The target is the UPF0102 protein Pan189_17250 from Planctomycetota.

Target sequence: MLRGLVNRVFGNRGERAAARFLKARGLRIIARQYRSQLGEVDLIADDHGTIAFVEVKARRSWDKGHPAEAVTAAKRRQLTRIAISYLKQRNWLDRPSRFDVISVTWPEGAKRPQIDYYPNAFEPTGIDGMYS

Starting nanobody, numbered sequentially along the chain: QVQLVESGGALVQPGGSLRLSCAASGFTFIISTMRWYRQAPGKEREWVAGIDIILDKISYEDSVEGRFTISRDDARNTVYLQMNSLKPEDTAVYYCAARPYLRPAGTPDYWGQGTQVTVSS

A model of the two together, with the target as the first chain:
Amino acid sequence: MLRGLVNRVFGNRGERAAARFLKARGLRIIARQYRSQLGEVDLIADDHGTIAFVEVKARRSWDKGHPAEAVTAAKRRQLTRIAISYLKQRNWLDRPSRFDVISVTWPEGAKRPQIDYYPNAFEPTGIDGMYS
Amino acid sequence: QVQLVESGGALVQPGGSLRLSCAASGFTFIISTMRWYRQAPGKEREWVAGIDIILDKISYEDSVEGRFTISRDDARNTVYLQMNSLKPEDTAVYYCAARPYLRPAGTPDYWGQGTQVTVSS
């Protein structure tokens, strides 16, 4: 219970930090915590005409693994389906787009998080059955 | 890596038929637009027909509409171009091309190496 609440608040801080980071780099945030029947996307941003679908990983110090590798095959498939639906609804399928990963890590006692940004972190994958 | 391989080009007489195939590998074929182009000797490459796999929309260049039919086989990652009532003007190298959705700006289209179609008596 308490650990789950702390992780949820920690994840929300991570998403806010990621949004500020992207804005500072000149991206415009289109949506936060975008929800659909296919699932959720943490952030959607416009990078000078390119639509970025952003997965935010809020991490404590000493979490293992590369953040891009931590996005599972199932999550990559889910994000791909959401991205197609999102772009299709807006008649934006012909616009460039990509999938980004942002890792937000708070070292113990730090006021500022460490942010690692992985643009174009994975390719669209496995949407079999979407058109069967 | 992404590959597109055309096949089915041949020499045929006017009025004949051919079916071209474009087999795709190395990407998710069904999140793309697939297109046929042709290039006659000394001429610029021109668009012939296209299919948007996601939107399930098909279009043809005016001079081939009614004679050519584009179709797909998602299980084989293959797009076909059925060419009927062939004319000498249809003689060209035929290329397939793919434009994947969900790709960064500046990503080039993917192209096959082409297959020769010759319509001659």
């Amino acid at each position: 219970m308490l650990r789950g609440l702390v992780n949820r608040v920690f994840g929300n801080r991570g998403e806010r930090a990621a949004a500020r980071f992207l804005k500072a780099r000149g991206l415009r945030i289109i949506a936060r915590q975008y929800r659909s029947q296919l699932g959720e996307v943490d952030l959607i941003a416009d990078d000078h005409g390119t639509i970025a679908f952003v997965e935010v990983k809020a991490r404590r110090s000493w979490d293992k693994g590369h953040p891009a590798e931590a996005v599972t095959a199932a999550k990559r498939r889910q994000l791909t389906r959401i991205a197609i639906s999102y772009l299709k609804q807006r008649n934006w399928l012909d616009r460039p787009s990509r999938f980004d990963v942002i890792s937000v890590t708070w070292p113990e006692g730090a006021k500022r998080p460490q942010i690692d940004y992985y643009p174009n972190a994975f390719e669209p994958t496995g949407i079999d059955g979407m058109y069967s | 890596q992404v590959q597109l391989v055309e096949s089915g080009g041949a020499l045929v007489q006017p009025g004949g038929s051919l079916r071209l195939s474009c087999a795709a590998s190395g990407f998710t074929f069904i999140i793309s637009t697939m297109r046929w182009y042709r290039q006659a000797p000394g001429k610029e490459r021109e668009w012939v027909a296209g299919i948007d796999i996601i939107l399930d929309k098909i279009s043809y260049e005016d001079s081939v509409e009614g004679r050519f039919t584009i179709s797909r086989d998602d299980a084989r990652n293959t797009v076909y171009l059925q060419m009927n009532s062939l004319k000498p003007e249809d003689t060209a190298v035929y290329y397939c091309a793919a434009r994947p959705y969900l790709r960064p700006a500046g990503t080039p289209d993917y192209w096959g190496q082409g297959t020769q179609v010759t319509v001659s008596s």

All structures and outcomes here are computed rather than measured, with each effect judged by comparing predicted interfaces.

The first design changes the nanobody by Ile31→Leu in CDR1, plus Leu102→Ile and Pro104→Asn in CDR3. Ile31 and Leu102 both rest on target Ile84 and Pro124, Leu102 also reaches target Phe99, and Pro104 only grazes the surface. This variant's predicted engagement fades sharply. No reliable binding pose emerges, so the loss cannot be traced to one substitution, and the starting nanobody remains the parent sequence.

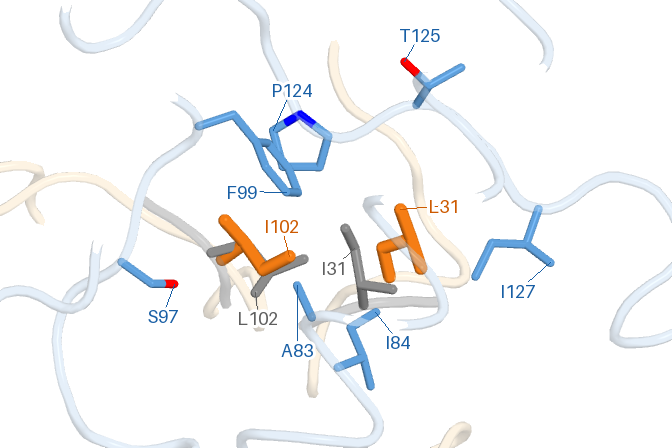
Leu102→Ile and Ile31→Leu, with old side chains in gray, new ones in orange, and target residues including Ile84, Phe99 and Pro124 in blue. Each close-up shows one of several predicted models, with close polar atoms joined by dashes; the text goes by what most predictions agree on, which may be fewer bonds.

Next come Thr28→Val and Ile30→Trp in CDR1, with Arg103→Ser in CDR3. Thr28 brushes the target's Gly126–Ile127 loop and Ile30 leans on that isoleucine, while Arg103 makes a backbone hydrogen bond with target Ser97 and a salt bridge with target Glu123. The design is predicted to be far looser than the parent sequence. Its placement is uncertain, but serine cannot keep the salt bridge, and tryptophan may crowd the loop.

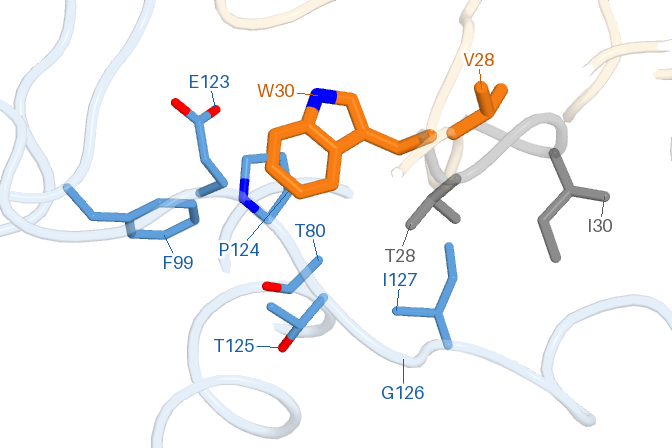
Ile30→Trp and Thr28→Val, overlaid on the parent's pose, with target Pro124 through Ile127.

Another design combines Thr28→His, Ile54→Gln and Pro104→Tyr. Thr28 and Pro104 are peripheral, whereas Ile54 in CDR2 sits against target Ile84 and Leu93. Taken together, these substitutions appear to strongly disfavor binding in the prediction. The nanobody finds no convincing position, possibly because a polar amide is a poor partner for those two aliphatic side chains.

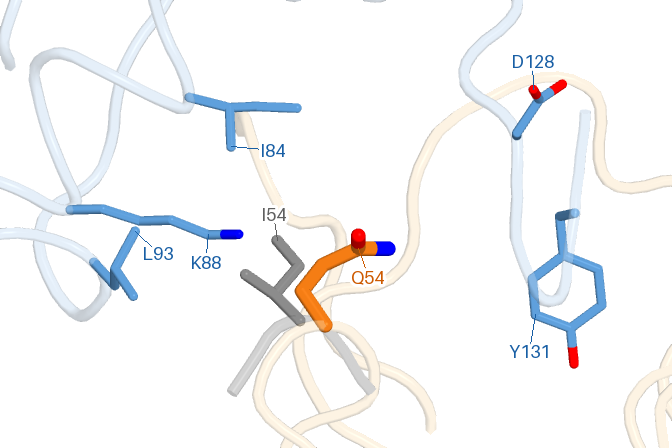
Ile54→Gln with target Ile84, Lys88 and Leu93.

Now take Leu55→Arg in CDR2, with Leu102→Ile and Thr107→Ser in CDR3. Leu55 lies against target Lys88 and Leu93, Leu102 covers target Ile84, Phe99 and Pro124, and Thr107 has no persistent contact. The predicted affinity exceeds that of the parent sequence, and all three substitutions carry forward.

Arg55 keeps the contact with target Leu93 and adds a salt bridge to target Asp94. Arginine plausibly suits this spot because it has both an aliphatic stem and a charged tip. Ile102 retains the leucine's partners and adds target Ser97, while Pro104 settles against target Asn120. Ser107 stays uninvolved, so positions 55 and 102 are the likelier contributors, though neither is isolated.

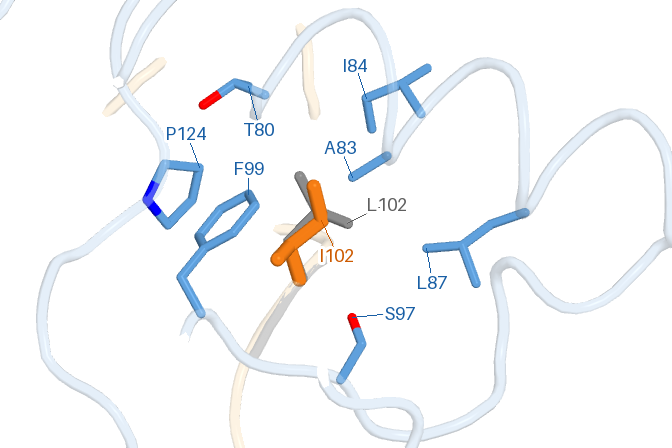
Leu102→Ile with target Ile84, Ser97, Phe99 and Pro124.

The new parent sequence receives Thr28→Gly, Ile31→Arg and Ile54→Gln. Here Thr28 touches target Gly126 and both isoleucines meet target Ile84, with Ile54 also making a backbone hydrogen bond to target Lys88. Modelled engagement wanes steeply. There is no dependable pose, but putting a charge and an amide where two hydrophobic side chains sat is a reasonable suspect.

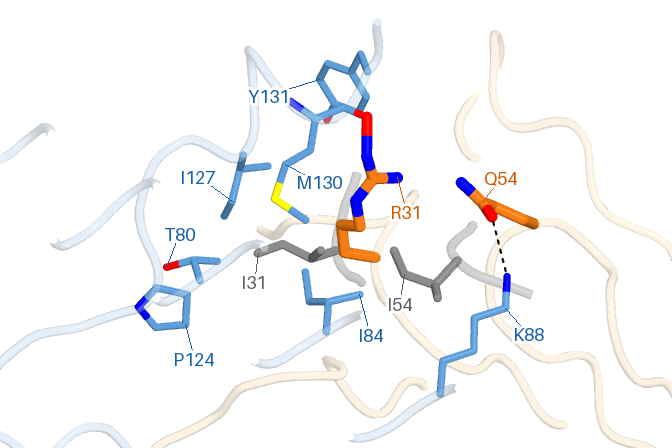
Ile31→Arg and Ile54→Gln with target Ile84, Lys88 and Pro124.

Ile30→Ser and Ile54→Leu come as a pair. Ile30 contacts target Ile127 and Met130, and Ile54 contacts target Ile84 and Leu93. Carrying both, the binder is about unchanged in predicted binding, and the parent sequence stays.

The contacts do rearrange. Ser30 hydrogen-bonds to the backbone of target Ile127, Leu54 moves to target Ile127 and Tyr131, and binder Asp56 pairs with target Lys88. Meanwhile, Arg55 loses target Leu93 and Asp94, and binder Asp74 approaches the like charge of target Asp128. The gains and losses seem to cancel.

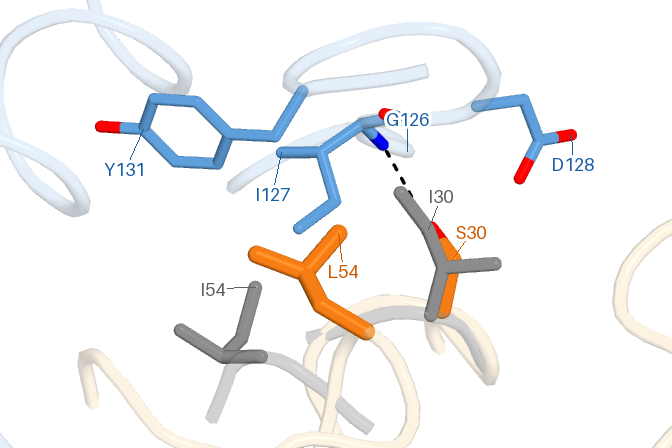
Ile54→Leu and Ile30→Ser with target Ile127, Asp128 and Tyr131, the parent overlaid on the new pose.

Ile54→Tyr and Ile102→Thr alter two residues that share target Ile84, with Ile102 also touching target Ser97, Phe99 and Pro124. The variant's engagement is expected to fade markedly, and it has no well-defined pose. Threonine keeps isoleucine's branching but brings a hydroxyl to a largely nonpolar patch, and tyrosine may be too bulky at 54.

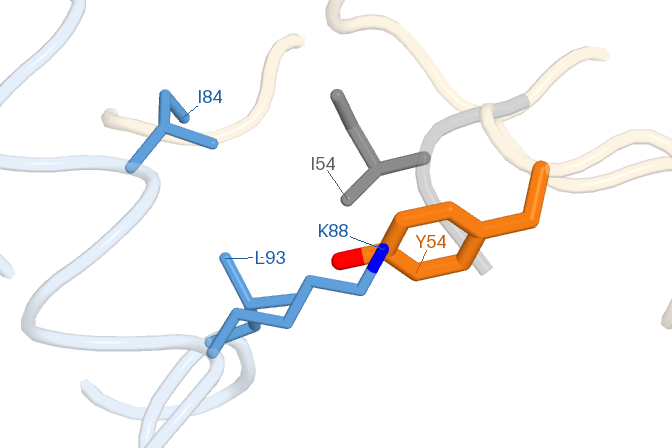
Ile54→Tyr, overlaid on the parent's pose, with target Ile84, Lys88 and Leu93.

Consider Ile30→Gly with Arg103→His. Ile30 rests on target Ile127 and Met130, while Arg103 in this parent sequence holds only its backbone hydrogen bond with target Ser97. The design is predicted to be tighter, and it becomes the parent sequence.

His103 preserves the backbone bond, which needs no arginine side chain. Gly30 makes no lasting contact, but the pose shifts and Ile31 gains target Thr80, Thr125 and Gly126. Removing the side chain at 30 may let CDR1 settle differently, although the histidine could contribute too.

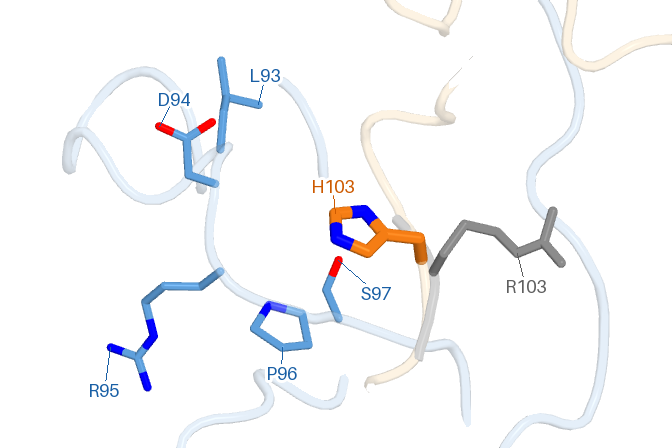
Arg103→His with target Leu93 through Ser97.

The following design has Phe29→Met, Arg55→Lys and Ile102→Leu. Phe29 in CDR1 has no stable target contact, Arg55 pairs with target Asp94, and Ile102 now nestles among target Ala83, Ile84, Ser97, Arg98, Phe99 and Pro124. As a set, the substitutions are predicted to disfavor binding heavily. No trustworthy pose explains why. Lysine's shorter reach or leucine's different branching could matter, and Phe29 may support its own loop.

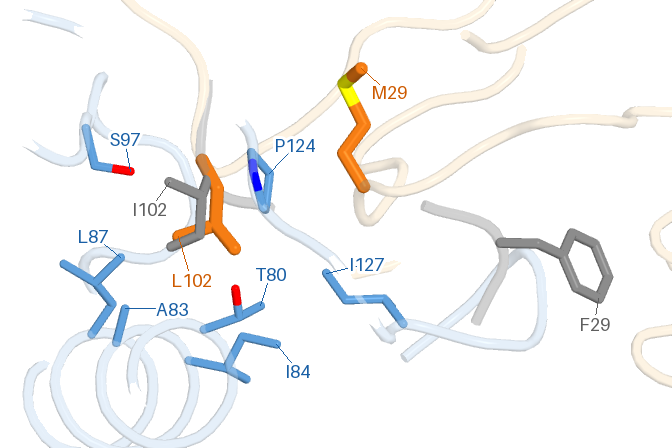
Ile102→Leu and Phe29→Met with target Ala83, Ile84, Pro124 and Ile127.

Ile102→Leu is then paired with Pro104→Ile. Ile102 occupies the same niche, and Pro104 skims target Pro96, Ser97, Arg98 and Asn120. The computed affinity trails far behind that of the parent sequence, with no settled pose. Leucine may fit less well than isoleucine, but losing proline's backbone restraint could also disturb CDR3.

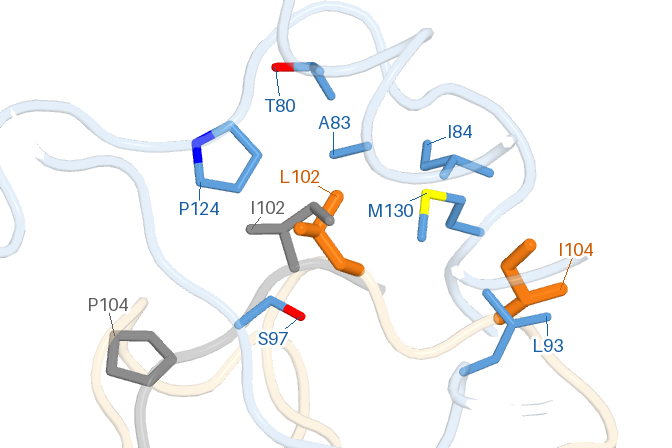
Ile102→Leu and Pro104→Ile with target Ala83, Ile84, Ser97 and Pro124.

Arg55→Leu and His103→Tyr replace the residues bonded to target Asp94 and Ser97, respectively. Predicted engagement wanes greatly, and the complex is poorly defined. Leucine cannot form the salt bridge, which is one likely cost, while the effect of the larger ring at 103 remains unclear.

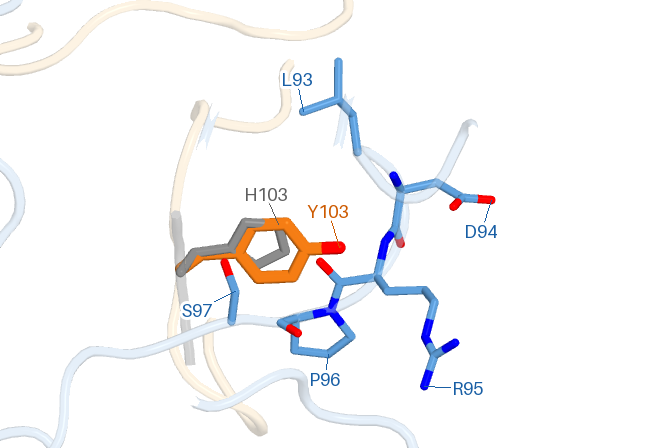
His103→Tyr with target Asp94, Pro96 and Ser97.

Within CDR2, the next design makes Ile54→Leu and Arg55→Leu. Ile54 lies on target Ile84 and Lys88, and Arg55 on target Leu93 and Asp94. Carrying two leucines, the binder is severely impaired in predicted binding and cannot be placed reliably. Ile54→Leu was tolerated earlier alongside Ser30, which points tentatively to the missing arginine, though the background differs.

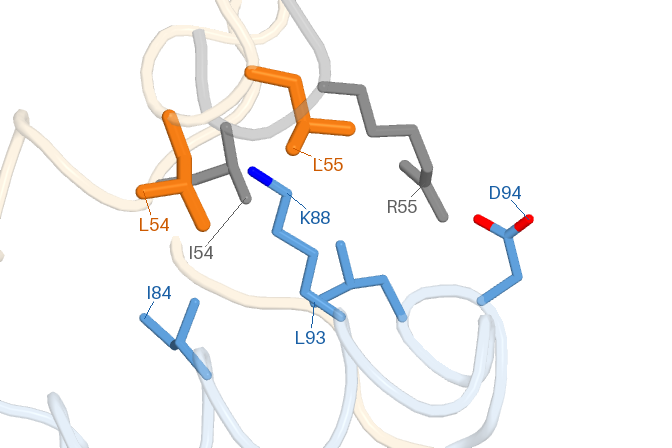
Ile54→Leu and Arg55→Leu, overlaid on the parent's pose, with target Ile84, Lys88, Leu93 and Asp94.

Ile31→Leu, Ile102→Ser and Pro104→Ser follow. Ile31 spans target Thr80, Ile84 and Pro124 through Gly126, Ile102 lies between the target's helix and strand, and Pro104 touches only lightly. The variant's modelled engagement fades drastically. No clear pose results, but serine is probably too small and polar to stand in for Ile102.

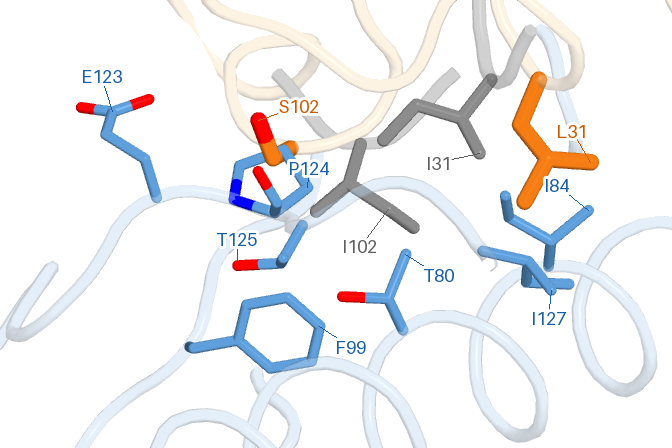
Ile31→Leu and Ile102→Ser, overlaid on the parent's pose, with target Thr80, Ile84, Phe99 and Pro124.

Another combination is Ile31→Gln, His103→Ile and Pro104→Gln. Ile31 bridges target Ile84 and Pro124, and His103 bonds to the backbone of target Ser97, which Pro104 grazes. This design is expected to be much looser than the parent sequence. With its placement unresolved, I can only suggest lost hydrophobic contact at 31 or a changed CDR3 shape.

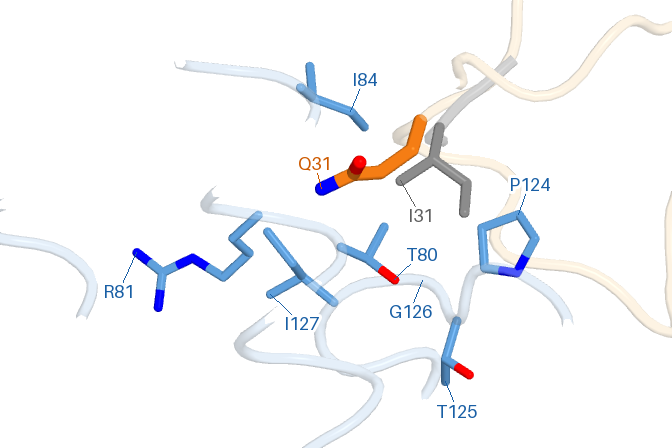
Ile31→Gln, overlaid on the parent's pose, with target Thr80, Ile84 and Pro124.

Tyr101→Gln and Ile102→Gln change neighbors in CDR3. Tyr101 covers target Ile84 and Leu93, and Ile102 reaches from target Ile84 to Phe99. Together, they appear to strongly disfavor binding in the model, which offers no credible pose. Amides are costly to bury without hydrogen-bond partners, and these target side chains supply none.

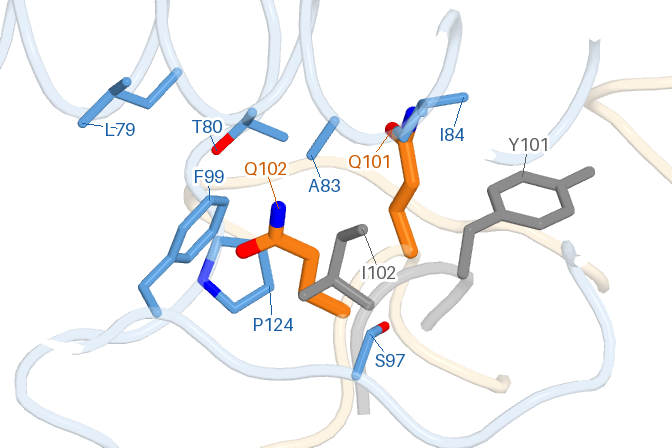
Ile102→Gln and Tyr101→Gln with target Ala83, Ile84 and Phe99.

Arg55→Trp and Tyr101→Ile replace two residues touching target Leu93, the first also paired with target Asp94 and the second resting on target Ile84. The predicted affinity falls far short of the parent sequence's.

Trp55 lies against target Ile84, Lys88 and Leu93, but the salt bridge is gone, and Ile101 scarcely reaches the surface. His103 gains target Pro96, yet Ile31 loses target Thr80 and Gly126, and Ile54 loses its hydrogen bond to target Lys88. Extra hydrophobic bulk at 55 apparently cannot cover these losses.

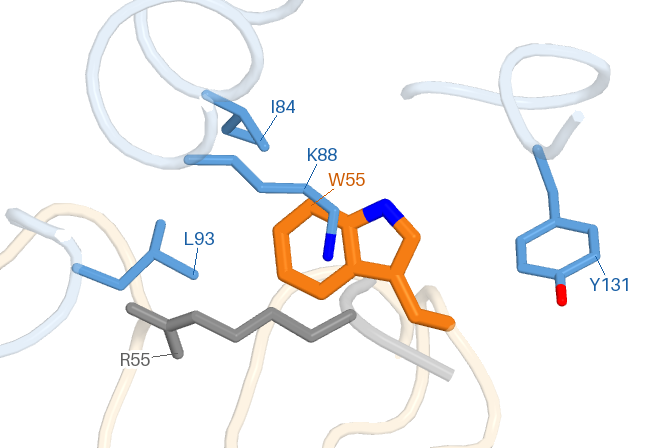
Arg55→Trp with target Ile84, Lys88 and Leu93, the parent overlaid on the new pose.

Thr28→Ile, Ile53→Thr and Tyr110→Arg place one substitution in each CDR. Thr28 brushes target Gly126, Ile53 has no consistent contact, and Tyr110 just reaches target Glu123. Predicted engagement intensifies, and all three are kept.

Arg110 forms a salt bridge with target Glu123, the partner Arg103 had at the start. Ile28 and Thr53 make no sustained contact, and Ile31 loses target Gly126. The new charge pair is the most plausible explanation, although it is not tested alone.

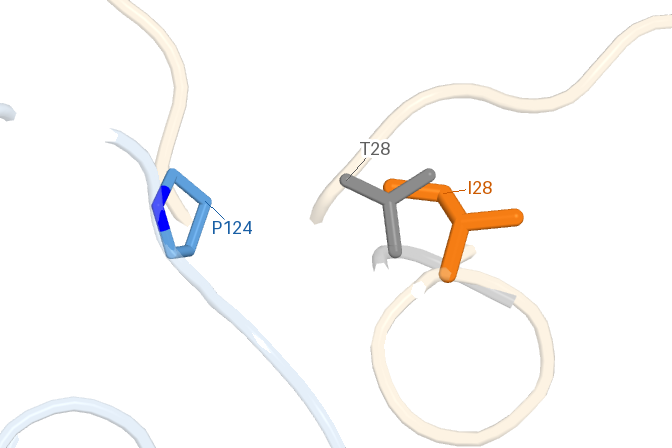
Thr28→Ile with target Pro124.

That design is the best overall, with a confidently modelled interface and far better predicted binding than the start. It carries Thr28→Ile, Ile30→Gly, Ile53→Thr, Leu55→Arg, Leu102→Ile, Arg103→His, Thr107→Ser and Tyr110→Arg.

Final sequence: QVQLVESGGALVQPGGSLRLSCAASGFIFGISTMRWYRQAPGKEREWVAGIDTIRDKISYEDSVEGRFTISRDDARNTVYLQMNSLKPEDTAVYYCAARPYIHPAGSPDRWGQGTQVTVSS

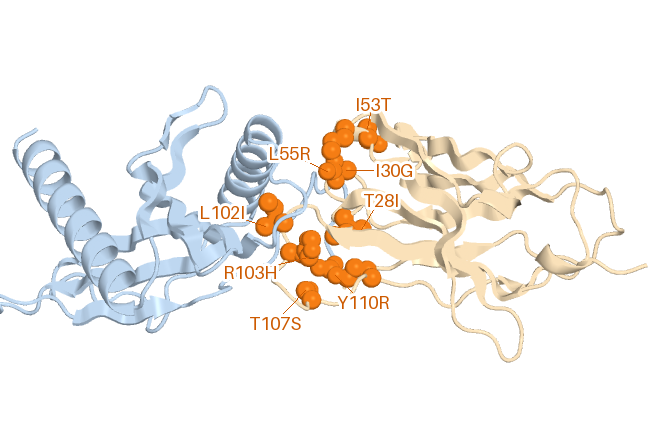
The final complex, with the target pale blue, the binder pale orange and side chains that differ from the start as orange spheres.

For this target, the predictions favor a hydrophobic cluster around its Ile84, built from binder isoleucines at 31, 54 and 102 and a tyrosine at 101. They also favor arginines at binder positions 55 and 110 to meet target Asp94 and Glu123. Backbone hydrogen bonds join binder His103 to target Ser97 and binder Phe27 to target Gly126, so loop shape probably matters, while position 30 can do without a side chain.

The predictions argue against polar replacements within the cluster, giving up Arg55, or replacing Pro104, and even leucine is a doubtful substitute for Ile102. Because every design changes several residues at once, each of these preferences is an inference from combinations.